Side-chain requirements of a minibinder for a bacterial ribonuclease P protein

The site on the protein component of bacterial ribonuclease P mixes lysines and arginines with exposed leucines and a valine. A binder must therefore cover nonpolar surface while accommodating positive charges that are costly to strip of water. All structures and binding outcomes here are predictions from modelled interfaces, not measurements.

Target sequence: MPVLQTRKEFLRVQGHGRKFRGKHLLLLIANGPNRIGLTVSRKVGNAVIRNRVRRRLREILRTHPDLLCSGYDHVVVALPSAAGAEYFTMTEELTCLLERARDWVSHKRSSSD

Starting binder sequence: QEEENRAIARLAEKISAWLENGGEDPAERRMLEREIKKFAKQTKDEDLKIIYEILLDMLEDDD

The predicted pose of the binder on its target:
Amino acid sequence: MPVLQTRKEFLRVQGHGRKFRGKHLLLLIANGPNRIGLTVSRKVGNAVIRNRVRRRLREILRTHPDLLCSGYDHVVVALPSAAGAEYFTMTEELTCLLERARDWVSHKRSSSD
Amino acid sequence: QEEENRAIARLAEKISAWLENGGEDPAERRMLEREIKKFAKQTKDEDLKIIYEILLDMLEDDD
């Protein structure tokens, strides 16, 4: 699973990307070579808590690769409430956001043909 | 909400330009920090406050 590596790469997606908002997560997508980035707000908690949230999000993305939008970079942002969210709640929310993004991409591609 | 989306995009572009110029001008960094903090304080959308704070973290090279 290719990853965003630089602050510039994250900035492009986070600044210009199409936003899909949930309760605990924010999904941003921008045209790109299928890279994935995870951003966890410092207000989520200390480093131990933030790393746990990163691992959970990584696992959700690893187990749902078909939901990712081909031709797009994705950034998933964990909002402060993510620290208290159950794993299944985060899974349902992230998969819902990814499905919404896929629907948006599909509609956009039909329009631009 | 759309005004804040444009502000976020503009801030991201300024930070990216600052990084492309070497990311070492402390006066420009401080100016960007003040601008981001101003938007973060003024917004009433708690989720957007987090986005502004993420942009600020990118200036500080913090995880």
């Amino acid at each position: 699973m290719p990853v965003l590596q630089t602050r510039k790469e994250f900035l492009r997606v986070q600044g210009h990307g199409r936003k899909f908002r949930g309760k605990h997560l924010l999904l941003l997508i921008a045209n790109g070579p299928n890279r994935i980035g995870l951003t966890v707000s410092r207000k989520v908690g200390n480093a131990v808590i933030r790393n746990r949230v990163r691992r959970r999000l990584r696992e959700i993305l690893r187990t749902h690769p078909d939901l990712l939008c081909s031709g797009y970079d994705h950034v998933v942002v964990a909002l402060p409430s993510a620290a208290g969210a159950e794993y299944f709640t985060m899974t349902e929310e992230l998969t819902c956001l990814l499905e919404r993004a896929r629907d948006w991409v599909s509609h956009k591609r039909s329009s631009s043909d | 909400q759309e005004e804040e989306n444009r502000a976020i995009a503009r801030l991201a572009e300024k930070i990216s330009a600052w990084l492309e110029n070497g990311g070492e001008d402390p006066a420009e960094r401080r100016m960007l920090e003040r601008e981001i903090k101003k938007f973060a304080k003024q917004t009433k959308d708690e989720d957007l406050k987090i986005i502004y704070e993420i942009l600020l973290d990118m200036l500080e090279d913090d995880d």

The 63-residue binder meets the target mainly through helices 1 and 3. Each candidate carries one mutation and is compared with the parent sequence, the best design up to that point.

1. Glu53→Arg alters a helix 3 residue that packs against target Lys43 and forms a salt bridge with it. The substitution is predicted to be neutral for affinity, and the parent sequence is kept. Arginine places like charges close together, so the original ion pair apparently contributes little.

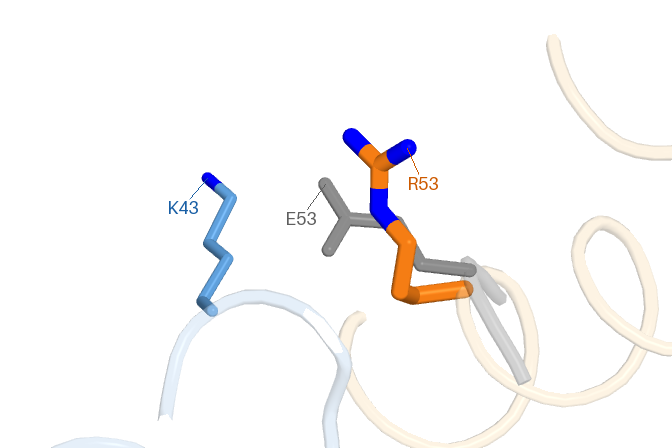
Glu53→Arg beside target Lys43, with the old side chain gray, the new one orange and target residues blue. In every panel, a dashed line is a polar contact in that particular model; the text goes by what most predictions agree on, which may be fewer bonds.

2. Asp47→Thr replaces a helix 3 residue that lies against target Arg21 and Leu79 and forms a salt bridge with Arg21. The predicted outcome is a large gain, and the candidate becomes the parent sequence. Threonine hydrogen-bonds to Arg21 and packs against both it and target Leu26, while binder Leu48 reaches target Lys19, although some neighboring contacts lapse. A compact, uncharged side chain probably suits this partly nonpolar strand surface better than a carboxylate.

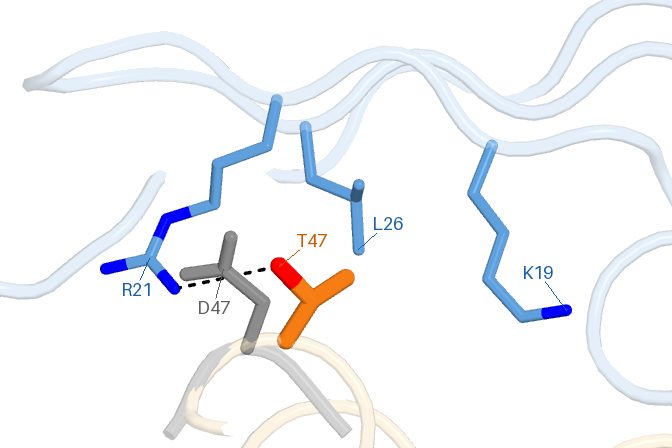
Asp47→Thr with target Lys19, Arg21 and Leu26, the old binder superimposed on the new pose.

3. Ser16→Asp changes a helix 1 residue that only grazes target Lys8 and Leu11. In the model, the change hurts binding severely and is discarded. Aspartate packs against Lys8 without forming a salt bridge, and binder Glu20 loses its packing on that lysine. A larger, charged group may be hard to accommodate so near Leu11.

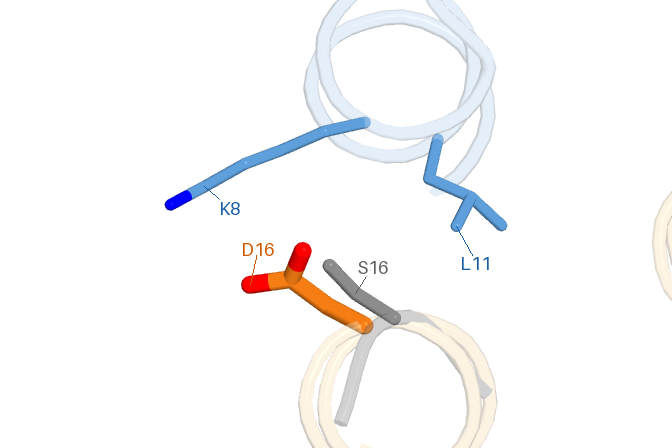
Ser16→Asp with target Lys8 and Leu11.

4. Ile8→Leu reshapes a helix 1 side chain resting on target Gly15. The computed effect on binding is an improvement, and the mutation joins Thr47 in the parent sequence. Leucine keeps the Gly15 contact, and binder Ile51 regains its packing against target Leu26. Leucine's shape or greater helix propensity may seat the binder better, though the contacts do not settle the cause.

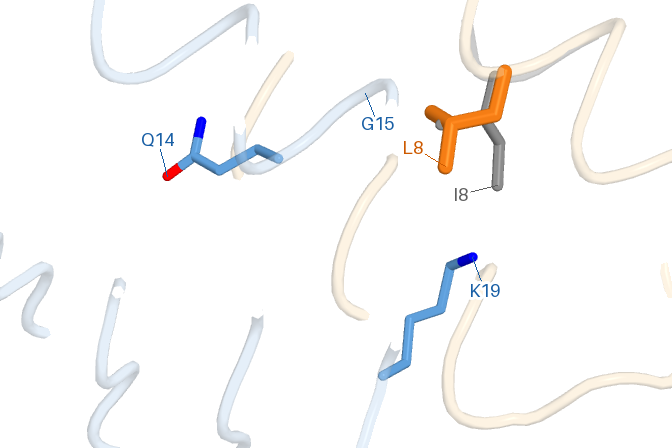
Ile8→Leu with target Gln14, Gly15 and Lys19.

5. Leu48→Asp introduces an acid in helix 3, where leucine makes only slight contact with target Lys19. The candidate is classified as affinity-reducing in the prediction and is dropped. Aspartate forms a salt bridge with Lys19, but binder Leu8 loses contact with target Gly15. The ion pair may not repay the cost of desolvating a carboxylate at this otherwise nonpolar position.

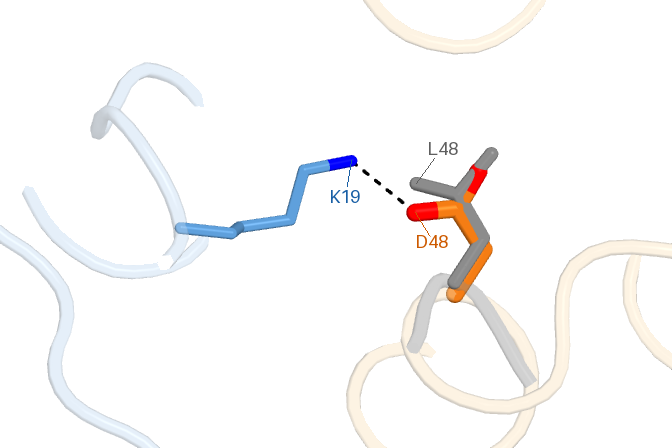
Leu48→Asp with target Lys19.

6. Glu20→Leu replaces a helix 1 residue that packs against target Lys8 and pairs with its charge. One would expect this candidate to bind more weakly than the parent sequence, so Glu20 stays. Leucine finds no stable contact with the target, which suggests that a polar group is needed to engage the lysine.

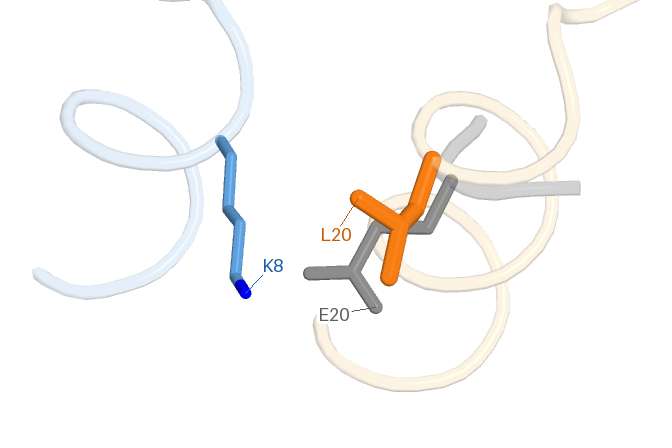
Glu20→Leu with target Lys8.

7. Asp61→Lys reverses a charge in the binder's C-terminal loop, which makes no persistent target contact here. The substitution leaves predicted affinity essentially unchanged and is not retained. Lysine also stays clear of the target, probably too far away for its charge to matter.

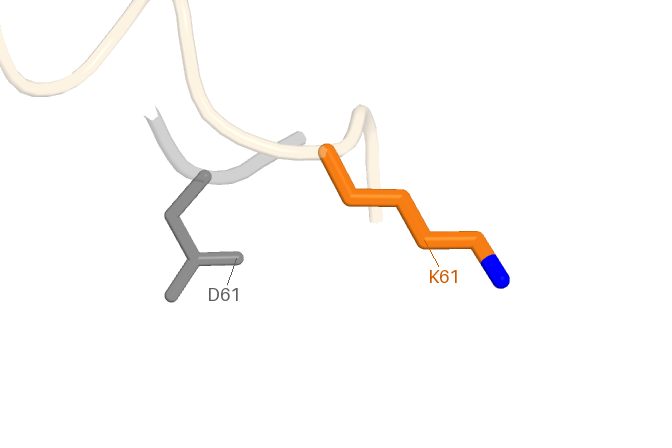
Asp61→Lys, with the old binder superimposed on the new pose and no target residue near enough to draw.

8. Asn5→Ile alters a residue early in helix 1 that hydrogen-bonds to target Lys19. Relative to the parent sequence, the modelled outcome is a loss, and Asn5 is kept. Isoleucine cannot accept a hydrogen bond and makes no lasting contact in its place, which likely accounts for the decline.

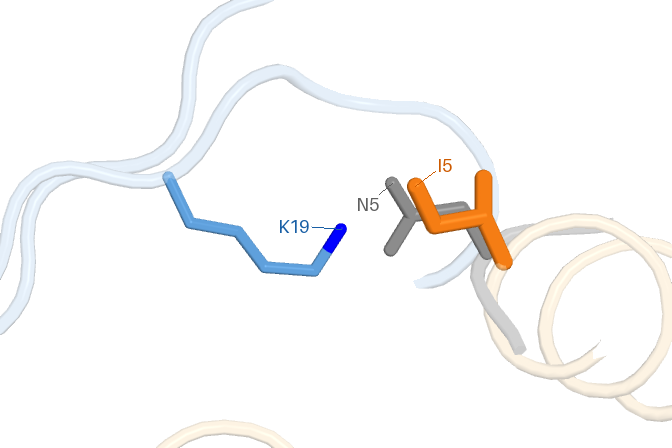
Asn5→Ile with target Lys19.

9. Ile15→Leu exchanges isomers at a helix 1 position packed against target Leu11. The change is computed to be neutral for binding, and Ile15 remains. Leucine covers the same target residue, so this nonpolar contact seems tolerant of either branching pattern.

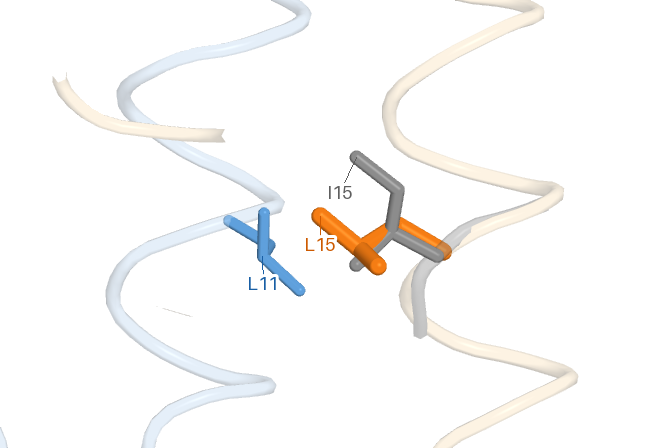
Ile15→Leu with target Leu11.

10. Leu19→Trp enlarges a helix 1 residue that lies against target Arg7. The predicted effect on binding is neutral, and the parent sequence stands. Tryptophan touches target Leu11 as well as Arg7. The contacts do not explain why this wider coverage brings no benefit, although the bulky indole may fit imperfectly.

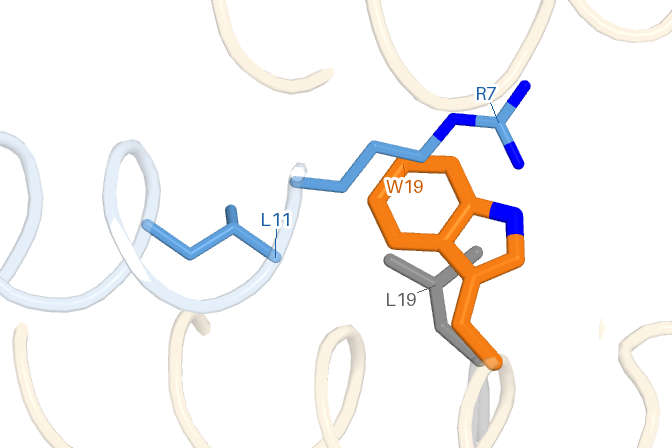
Leu19→Trp with target Arg7 and Leu11.

11. Glu20→Gln removes the charge from the helix 1 salt-bridge partner of target Lys8. The prediction classifies the candidate as affinity-neutral, and it is not carried forward. Glutamine hydrogen-bonds to Lys8, while binder Met58 loses its packing on target Arg7. Set beside the leucine result, this suggests that a polar contact matters more here than a formal charge.

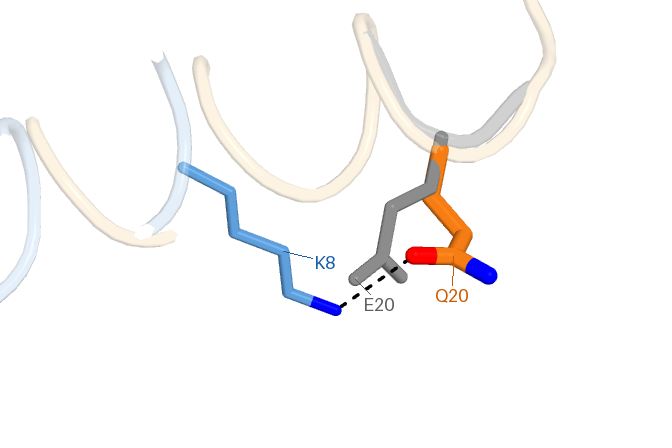
Glu20→Gln with target Lys8.

12. Thr47→Val swaps a hydroxyl for a methyl in helix 3, where threonine in the current parent sequence contacts target Lys19, Arg21 and Leu26. This candidate is expected to bind about as tightly, and Thr47 is retained. Valine packs against the same residues. The earlier gain over aspartate therefore probably reflects shape and loss of charge rather than the hydroxyl.

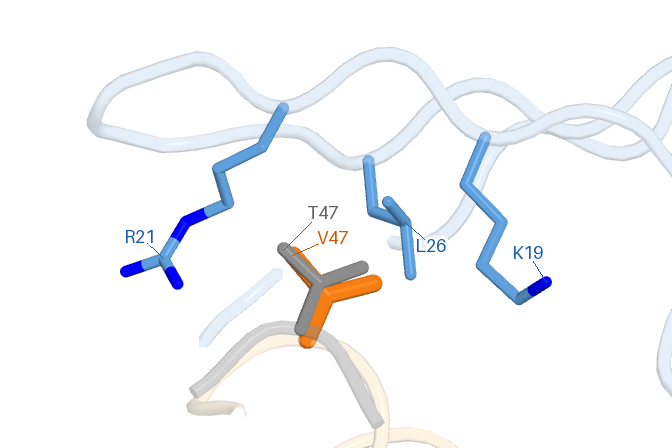
Thr47→Val with target Lys19, Arg21 and Leu26.

13. Glu46→Asp shortens a helix 3 acid that just brushes target Arg21. The substitution is neutral for modelled affinity and is set aside. Aspartate is equally marginal in its contact, so side-chain length appears unimportant at this edge of the interface.

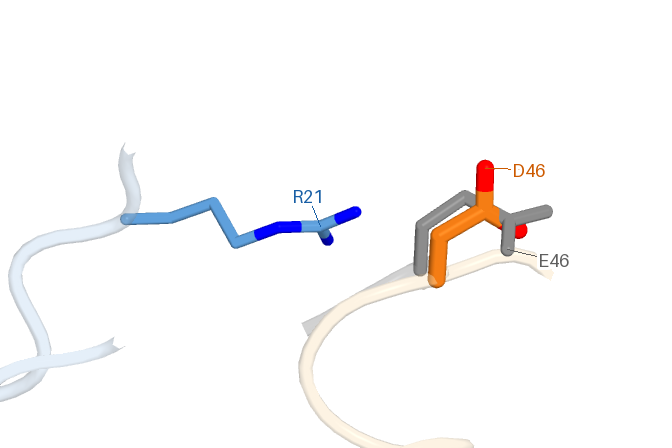
Glu46→Asp with target Arg21.

14. Ser16→Ala removes the hydroxyl from the helix 1 residue lightly touching target Lys8 and Leu11. The predicted outcome is neither gain nor loss, and Ser16 stays. Alanine keeps the same faint contacts. Together with the aspartate result, this points to a preference for a small, uncharged residue.

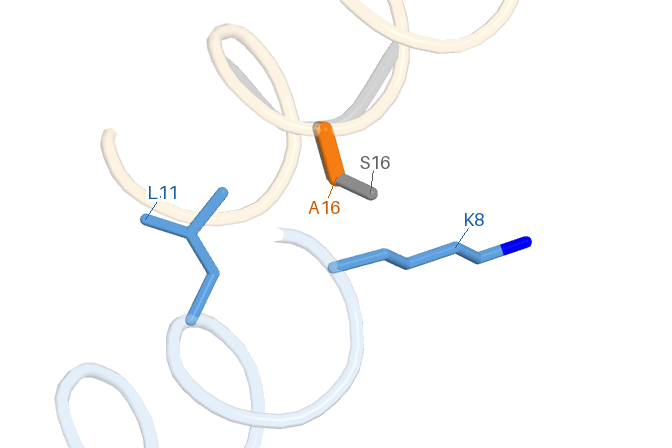
Ser16→Ala with target Lys8 and Leu11.

15. Leu48→Phe puts a ring at the helix 3 position that skims target Lys19. The change makes no appreciable difference to computed binding, and Leu48 is kept. Phenylalanine packs more fully against the lysine, yet the position seems to accept either nonpolar residue without rewarding extra size.

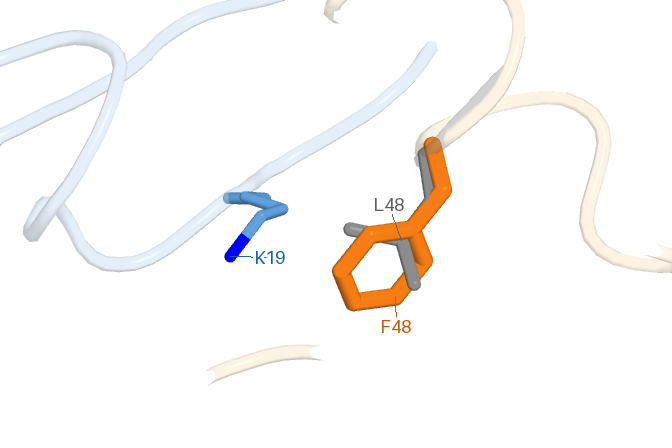
Leu48→Phe with target Lys19.

16. Glu53→Lys reverses the charge of the helix 3 residue paired with target Lys43. Judged against the parent sequence, the predicted effect is neutral, so Glu53 remains. Lysine, like arginine before it, brings a positive charge near Lys43. These flexible side chains may remain hydrated enough to soften both attraction and repulsion.

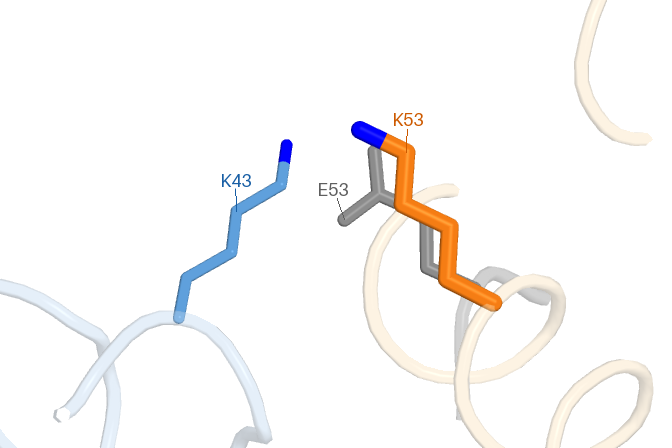
Glu53→Lys with target Lys43.

17. Leu19→Phe places an aromatic ring at the helix 1 position that contacts target Arg7. The candidate is classified as affinity-enhancing in the prediction and becomes the parent sequence. Phenylalanine spans Arg7 and target Leu11. Tryptophan reaches the same residues without a gain, so the advantage probably lies in the fit of the smaller ring rather than in added contact alone.

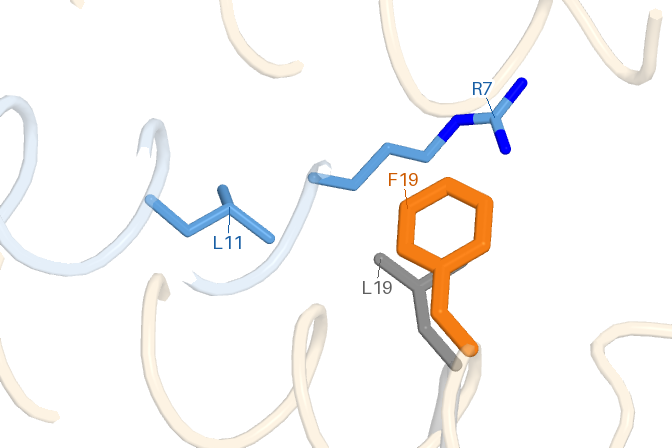
Leu19→Phe with target Arg7 and Leu11.

18. Glu35→Met replaces an acid in helix 2 that has no stable contact with the target. One would expect binding much like that of the parent sequence, which is kept. Methionine also fails to engage the target, consistent with a position outside the interface.

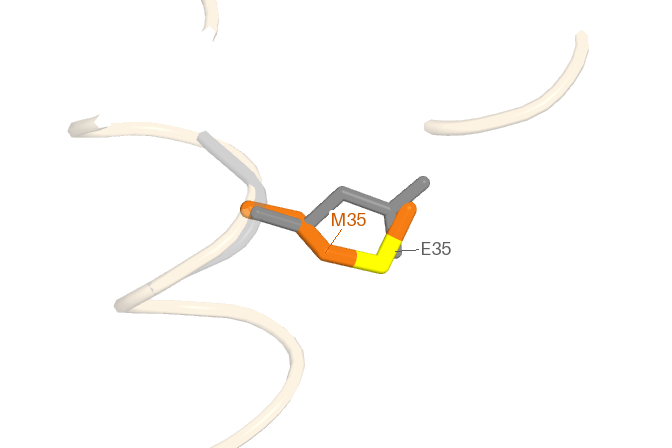
Glu35→Met, with no target residue near enough to draw.

The best design combines Asp47→Thr, Ile8→Leu and Leu19→Phe. It is predicted to bind far better than the starting binder, and its interface is modelled with confidence.

Final binder sequence: QEEENRALARLAEKISAWFENGGEDPAERRMLEREIKKFAKQTKDETLKIIYEILLDMLEDDD

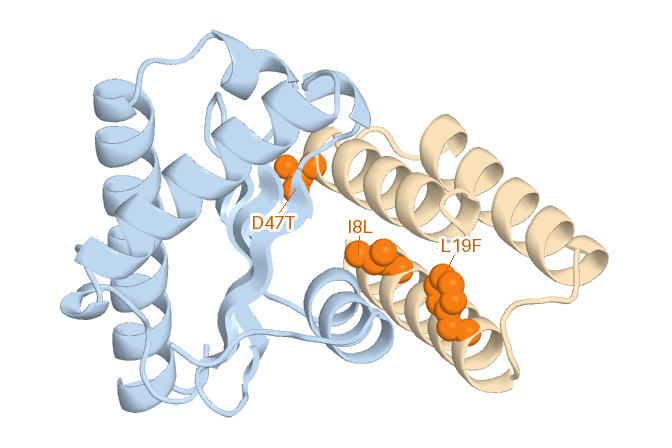
The final complex, with the target pale blue, the binder pale orange and side chains that differ from the start shown as orange spheres.

The predictions favor a well-fitted nonpolar interface edged by selected polar contacts. On helix 1, they favor leucine at binder position 8 over target Gly15, isoleucine or leucine at 15 against target Leu11, and phenylalanine at 19 across target Arg7 and Leu11. Position 16 suits serine or alanine. Target Lys19 and Lys8 appear to need polar partners, supplied by binder Asn5 and by glutamate or glutamine at 20.

On helix 3, the largest predicted gain comes from a compact, uncharged residue at 47, where threonine or valine covers target Leu26, and position 48 accepts leucine or phenylalanine. Binder Ile50, Ile51, Ile54 and Met58 extend the packing over target Leu79, Leu26, Val77 and Leu11, respectively, although these binder positions are untested.

The predictions disfavor aspartate at binder positions 16, 47 and 48, and aliphatic replacements at 5 and 20, while charge reversal at 53 or 61 matters little. Despite the site's positive charge, a salt bridge alone is a poor guide to predicted affinity.